The binder covered a largely helical face of a DUF4248 domain-containing protein from Cytophagales. Hydrophobic side chains and short loops ran through the middle of this surface, with charged residues around its rim. The binder was an antibody Fv, and its residues are marked HC (heavy chain) or LC (light chain) and numbered sequentially along each chain. Unmarked residues belong to the target.

Target sequence: MKRWGVRMCTYKDLCALYGVSYKIIKQQLKPFEKEIGEKHGNFFSILQVIKIFEFLGEPSEIEIIYPVGYRPARVNHSPNTQ

Starting design: VH: QVQLVQSGAEVRKPGASTKVSCKASGYTFTSRFIHWVRQAPGQGLEWMGIINPRNGWKTYAQKLQGRVTMTRDTSTSTVYMELSSLRSEDTAVYYCARIGLDIDTLISYLGYWGQGTLVTVSS VL: QSVLTQPSSVSGTPGQRVTISCSGSSSNIGGNNVNWYQQLPGTAPKLLIYGDNKRASGVPDRFSGSKSGTSASLAISGLQSEDEADYYCAALDDSGNGWVFGGGTKLTVL

Here is the predicted structure of the unmutated complex.
């Protein structure tokens, strides 16, 4: 399994990670914009990217490497809830 | 391994509705968006819309807005596409598809396709 | 009418090289990676090329892709009878909601 360290991301990076257009990623993030906060220039910070993964899901085909001392709840998949 | 298995072929009359299912396996269902693409006989591929299985958020191709509904059931790892007010031009094979990701280059693509569901609309 | 423009058909003889063009705009091919799909009759599309020029797993190296500006090309060298199929280009479109496709090209092997 390939490994990917959480890093600062542009919108274009998020589009690639989720396989969606810029318009879709912006629409997907809009309900969470207060919780995510303002970008730092053209980039989302590592903490902002971690929140985005919590809201939209993280890729399942790769091992996501989080910063030392930070670990969100184990991959938010359906534990038989609707 | 990623697998998308769709419901069987359907025959419908004009004005009716059809609901196609797509059961996902081999990955975390809520981690990837599901796309729907259709193909009329002898014609090209037409993107219909996308659903985020994690939160149920969806959007549709503009020409289908108002007639298409996409839903999901996380307990069965299944997405659904319902098309209403059917017309003869809606006769097509309907595919669900999921992206693949080349993380080394950060490139995504529609890499995983269901087997397709033929929906025939005839009077 | 498809968003991306492909020729409706191309033909070649075994052993030859054929190319299939795909023309788009700055909002799709110009700013986004191009994928190519092969579709045999009665089957789902099969990914051949992603990222403009990268072969999917198991795809022979006689298939290649390229992109220049807002146009892309699929080349098939050493043409074989099993290459007879429909071929589609695809890209994300920044001005729309998702993926756009070419109209498809029927390749005939004579």

All structures and effects described here are model predictions, and none was checked by experiment. Each mutant was built on the running best and compared with it.

## Mutant 1: HC position 98

HC Arg98→Lys was predicted to leave binding about the same. Lysine kept the positive charge and the salt bridge to target Glu61, so the swap was conservative. Elsewhere, the salt bridge between LC Asp94 and Lys12 disappeared. The starting design remained the running best.

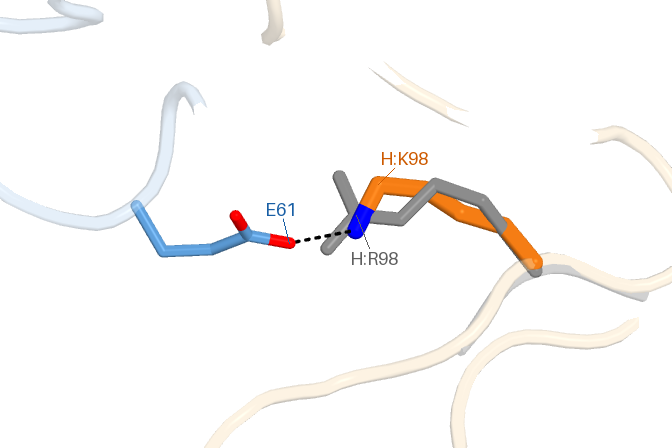
HC Arg98→Lys is shown beside target Glu61, with the old side chain in gray, the new one in orange and the target in blue. Here and below, any dashes link polar atoms that lie close in one sampled model; the text follows the consensus of the predictions, so the two can differ.

## Mutant 2: HC 32 and LC 94

HC Arg32→Asn + LC Asp94→Ser was predicted to boost binding. In CDR-H1, the arginine had hydrogen-bonded to the Leu17 backbone and rested against Pro59, whereas the shorter asparagine bonded to Ser60. HC Leu101 gained a backbone hydrogen bond to Glu61 and contact with Ile62. LC Ser94 gave up the salt bridge to Lys12, and neighbouring light-chain hydrogen bonds to that lysine also vanished.

A better fit along the Ser60 loop may have outweighed those losses, although neither substitution was tried alone. Both were carried forward.

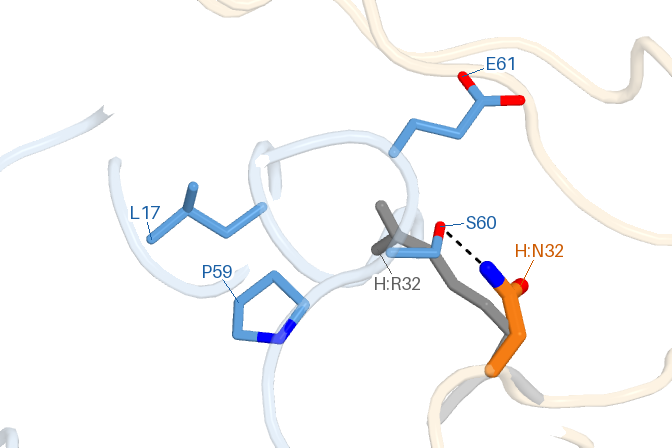
HC Arg32→Asn is shown with target Leu17, Pro59, Ser60 and Glu61.

## Mutant 3: HC 104 and LC 97

For HC Asp104→Gln + LC Asn97→Gln, predicted binding hardly moved. HC Gln104 still lay against Lys2 but had no charge for a salt bridge, and LC Gln97 lost the backbone hydrogen bond to Ser21. Neither link seemed essential, though a new bond from the HC Trp57 backbone to Gln28 may have compensated. The pair was not kept.

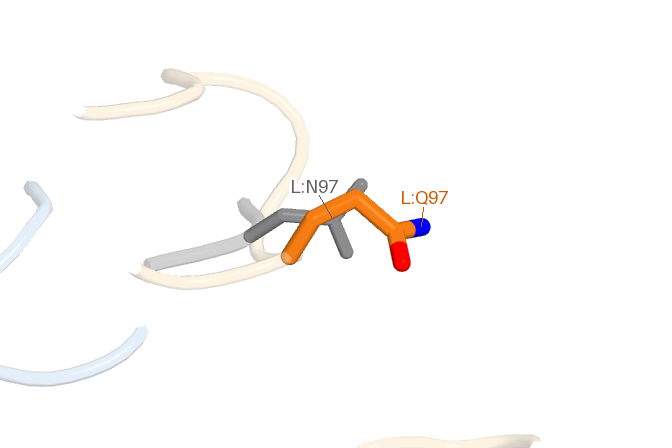
LC Asn97→Gln is shown, with no target residue near enough to draw.

## Mutant 4: LC position 94

LC Ser94→Thr made no appreciable difference to predicted binding. Neither residue made lasting contact with the target, so the extra methyl group had little to act on. Serine stayed.

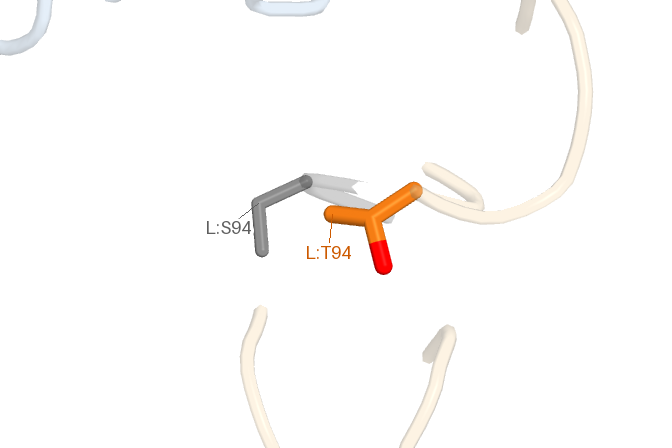
LC Ser94→Thr is shown, with no target residue within drawing range.

## Mutant 5: HC 103 and 104

HC Ile103→Leu + HC Asp104→Leu was predicted to diminish binding. At the tip of CDR-H3, HC Leu103 met the same partners as isoleucine: Lys2, Trp4 and Ile62. HC Leu104 lost both the salt bridge and the contact with Lys2, and HC Ile50 drew away from Ile24.

Mutant 3 had tolerated losing that salt bridge, so charge alone was an unlikely explanation. An unpartnered hydrophobic side chain at HC 104, or the altered branching at HC 103, may have been the cost. Both were discarded.

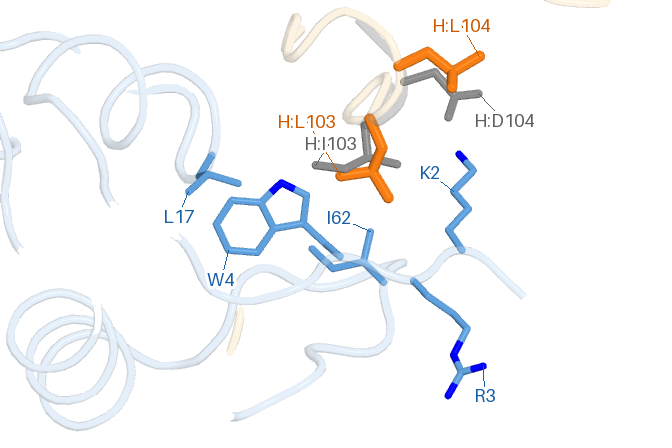
HC Ile103→Leu + HC Asp104→Leu is shown with target Lys2, Arg3, Trp4, Leu17 and Ile62.

## Mutant 6: HC position 98

With HC Arg98→Ile, binding was predicted to hold steady. Isoleucine lost all contact with Glu61, including the salt bridge. Together with the lysine result, this suggested that the ion pair contributed little, as is common where water competes for charges. Arginine was retained.

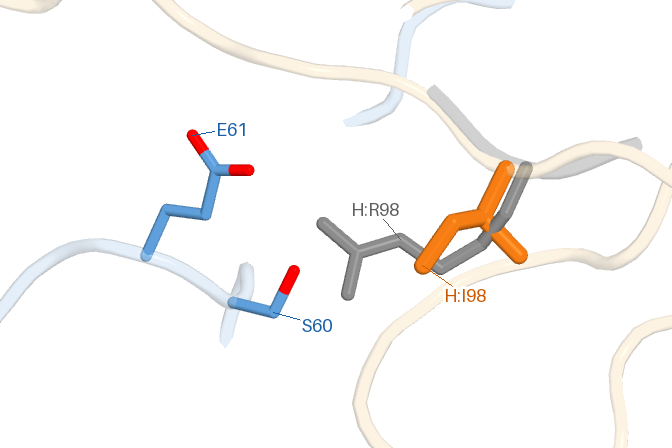
HC Arg98→Ile is shown near target Ser60 and Glu61.

## Mutant 7: HC 31 and 100

HC Ser31→Thr + HC Gly100→His was predicted to be roughly neutral. The serine had only grazed the loop from Glu58 to Ser60, while threonine settled against Ser60 with a hydrogen bond between their backbones. HC His100 bonded to Glu61, which glycine had scarcely reached. The contacts did not explain why these additions brought no gain, and neither was kept.

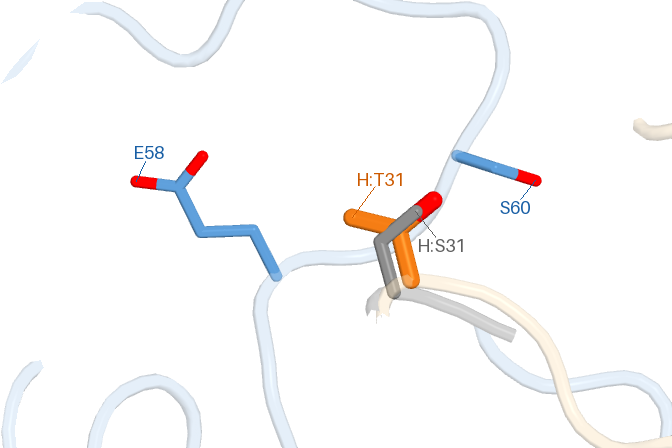
HC Ser31→Thr is shown with target Glu58 and Ser60.

## Mutant 8: HC position 27

HC Tyr27→Phe left predicted binding essentially unchanged. The substitution removed a hydroxyl from a CDR-H1 ring that did not consistently engage the target in either form. It was not adopted.

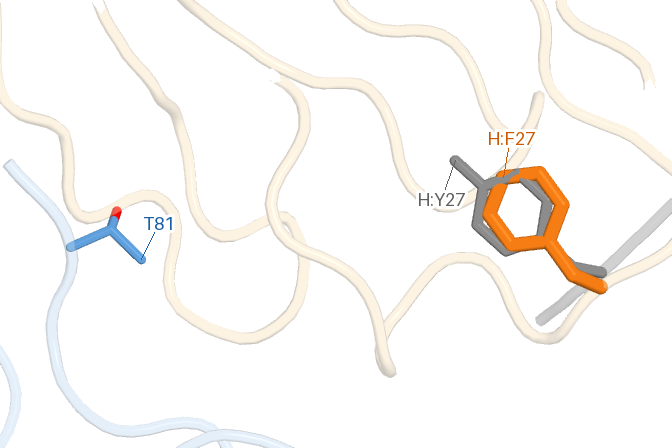
HC Tyr27→Phe is shown with target Thr81.

## Mutant 9: HC position 31

HC Ser31→Arg was predicted to boost binding. Where serine had skimmed the target loop, arginine lay along Glu58 and Ser60, formed a salt bridge with Glu58, and hydrogen-bonded to the backbones of Glu58, Pro59 and Ile62. Its own backbone bonded to that of Ser60.

Threonine had made that last bond in mutant 7 without benefit, so the gain probably came from arginine's reach and its guanidinium group, which can serve a carboxylate and backbone carbonyls together. This mutant became the running best.

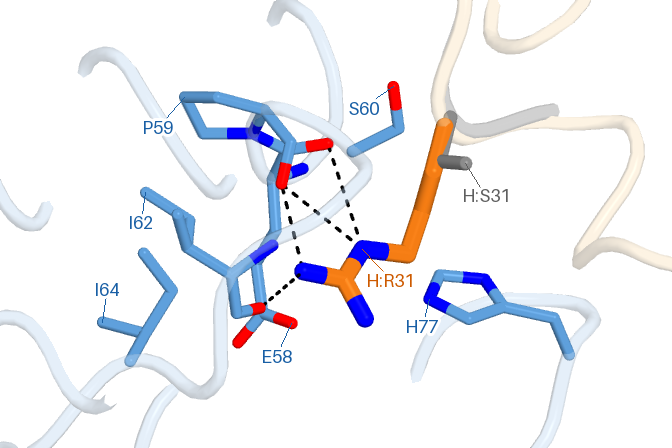
HC Ser31→Arg is shown with target Glu58, Pro59, Ser60, Ile62, Ile64 and His77.

## Mutant 10: LC position 97

Little changed in predicted binding with LC Asn97→Ser. This CDR-L3 position kept its backbone bond to Ser21 but traded a hydrogen bond and contact with Lys23 for contact with Ile24. The exchange appeared even, and asparagine stayed.

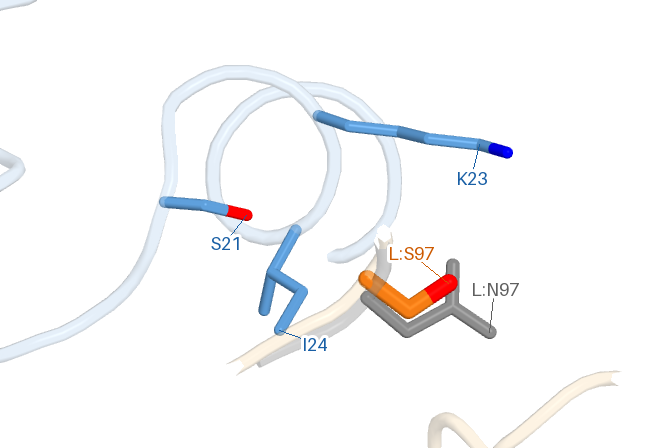
LC Asn97→Ser is shown with target Ser21, Lys23 and Ile24.

## Mutant 11: HC 33 and 54

HC Phe33→His + HC Arg54→Tyr was predicted to boost binding. Histidine preserved the ring contacts with Tyr18 and Val20 and turned a simple contact with Gln28 into a hydrogen bond, which suited a site that is part hydrophobic and part polar.

In CDR-H2, tyrosine kept arginine's bond to the Glu54 backbone and its contacts with Leu56 and Gly57. It let go of Val75 but spread its ring over Glu54 and Phe55, while nearby HC Trp57 gained contact with Ile24 and Gln27. Either substitution could have driven the gain, and both were carried forward.

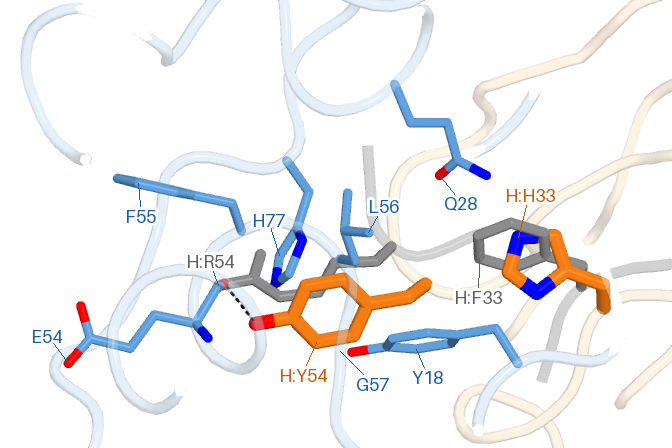
HC Phe33→His + HC Arg54→Tyr is shown with target Tyr18, Gln28, Glu54, Phe55, Leu56, Gly57 and His77.

## Mutant 12: HC 31 and 33

HC Arg31→Ser + HC His33→Phe was predicted to diminish binding. Serine held on to Ser60 but lost the Glu58 salt bridge and the bonds to the Pro59 and Ile62 backbones. Phenylalanine still touched Gln28 but could not hydrogen-bond to it. The result agreed with the value of HC Arg31 in mutant 9, while leaving the share of HC His33 unresolved. The running best stood.

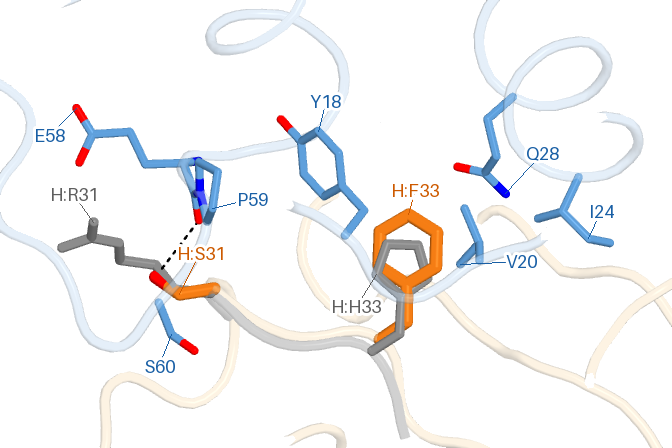
HC Arg31→Ser + HC His33→Phe is shown with target Tyr18, Val20, Ile24, Gln28, Glu58, Pro59 and Ser60.

## Mutant 13: HC 32 and 56

HC Asn32→Met + HC Gly56→Ala had no clear effect on predicted binding. Methionine stayed against Ser60 without asparagine's hydrogen bond, suggesting that this bond was dispensable. HC 56 stayed clear of the target as either residue. Neither substitution was kept.

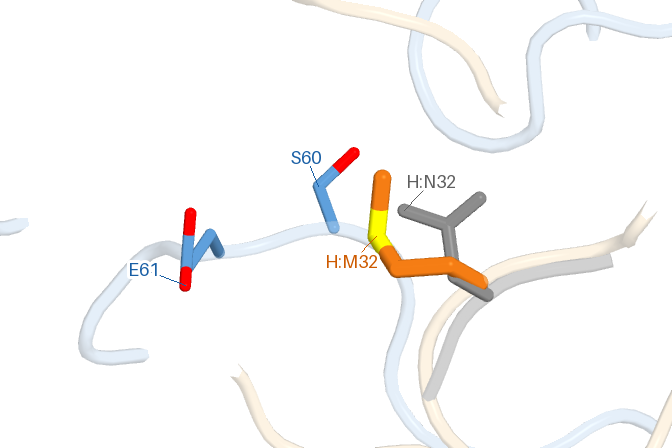
HC Asn32→Met is shown with target Ser60 and Glu61.

## Mutant 14: HC 35 and 106

Binding was predicted to be similar after HC His35→Leu + HC Leu106→Tyr. HC 35 lost only a glancing contact with Gly19. HC Tyr106 covered Asp13, Ala16 and Leu17 as leucine had, and also reached and hydrogen-bonded to Trp4. Meanwhile HC Ile50 and HC Thr59 lost contact with Ile24, possibly offsetting that addition. The pair was set aside.

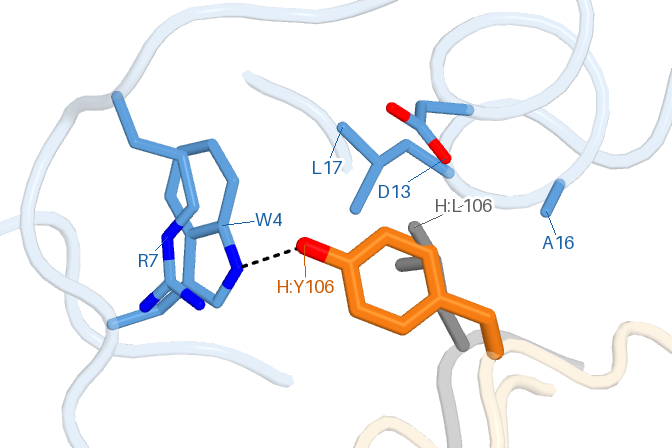
HC Leu106→Tyr is shown with target Trp4, Arg7, Asp13, Ala16 and Leu17.

## Mutant 15: HC 32 and 99

HC Asn32→Trp + HC Ile99→Phe was predicted to diminish binding. Tryptophan lay against Ser60 and Glu61 and hydrogen-bonded to the latter instead of the former. Phenylalanine extended isoleucine's contact with Gly19 to Leu17 and Tyr18.

The contacts did not readily explain the decline, since the main losses elsewhere also occurred harmlessly in mutant 13. The larger rings may have crowded the centre of the interface. Both were dropped.

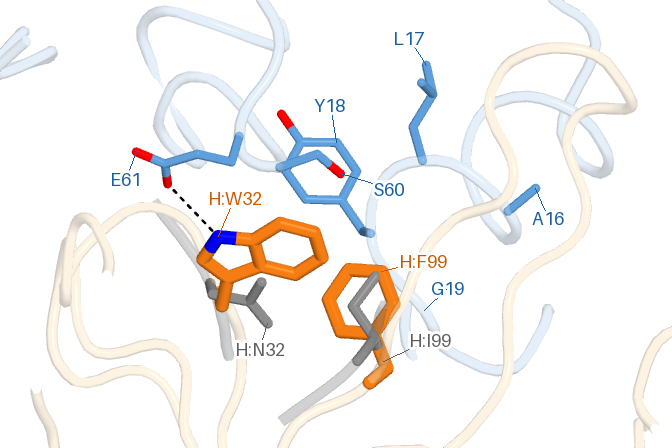
HC Asn32→Trp + HC Ile99→Phe is shown with target Ala16, Leu17, Tyr18, Gly19, Ser60 and Glu61.

## Mutant 16: HC position 100

HC Gly100→Tyr was predicted neither to boost nor to diminish binding. Glycine had brushed Glu61, and the tyrosine found no stable partner on the target. The position seemed to accept bulk without using it, and glycine stayed.

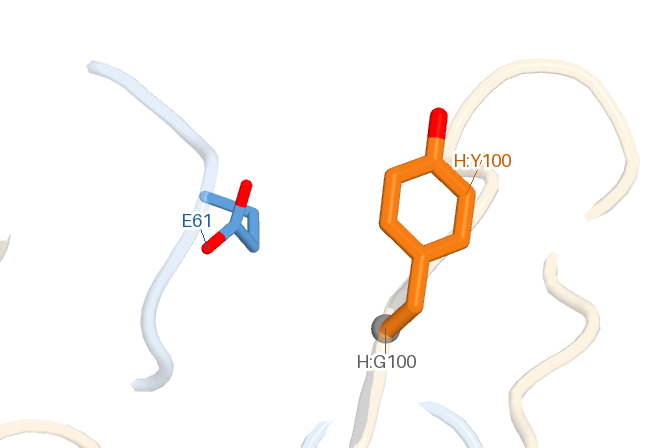
HC Gly100→Tyr is shown near target Glu61.

## Mutant 17: LC position 98

LC Gly98→Ser gave much the same predicted binding. Glycine had sat at the fringe of Ser21 and Ile24, and serine only skimmed Ser21, adding no hydrogen bond. It was not kept.

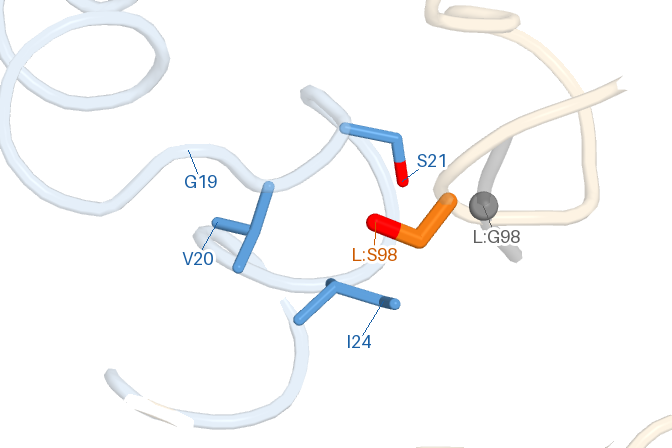
LC Gly98→Ser is shown with target Gly19, Val20, Ser21 and Ile24.

## What the target wants

The overall best was mutant 11, which carried HC Ser31→Arg + HC Arg32→Asn + HC Phe33→His + HC Arg54→Tyr + LC Asp94→Ser. It was predicted to bind far better than the starting design, and its interface was modelled with confidence.

Final design: VH: QVQLVQSGAEVRKPGASTKVSCKASGYTFTRNHIHWVRQAPGQGLEWMGIINPYNGWKTYAQKLQGRVTMTRDTSTSTVYMELSSLRSEDTAVYYCARIGLDIDTLISYLGYWGQGTLVTVSS VL: QSVLTQPSSVSGTPGQRVTISCSGSSSNIGGNNVNWYQQLPGTAPKLLIYGDNKRASGVPDRFSGSKSGTSASLAISGLQSEDEADYYCAALDSSGNGWVFGGGTKLTVL

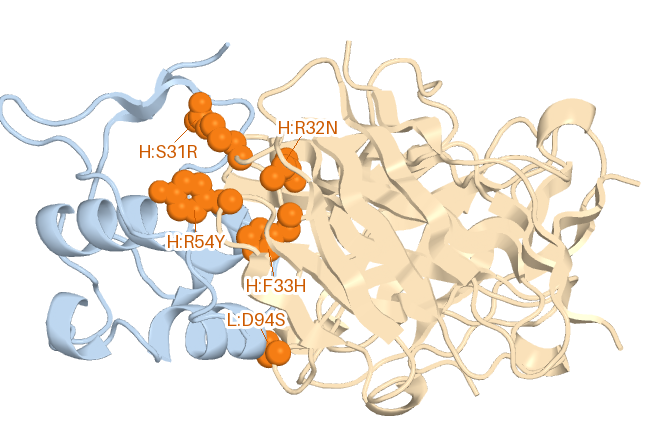
The whole final complex is shown with the target in pale blue, the binder in pale orange and the side chains that differ from the start as orange spheres.

The predictions most clearly favored arginine at HC 31, a long, positive hydrogen-bond donor that engaged Glu58 and the loop backbone beyond it. Beside it, HC 32 accepted asparagine or methionine against Ser60. They also favored, as a pair, rings with polar groups at HC 33 and HC 54: histidine between Tyr18, Val20 and Gln28, and tyrosine across Glu54 to Gly57.

Hydrophobic side chains carried much of the remaining interface. HC Ile50 and HC Trp57 covered Ile24, HC Leu101 and HC Leu106 met Leu17, HC Ile103 lay against Trp4 and Ile62, and LC Leu92 touched Val20. Most were never varied, so the case for keeping them rested on their modelled contacts.

The salt bridges to Lys2, Lys12 and Glu61 appeared expendable, and changes at the light-chain fringe alone offered little. The predictions argued against large aromatics together at HC 32 and HC 99, leucines together at HC 103 and HC 104, and removing the polar reach of HC Arg31 and HC His33.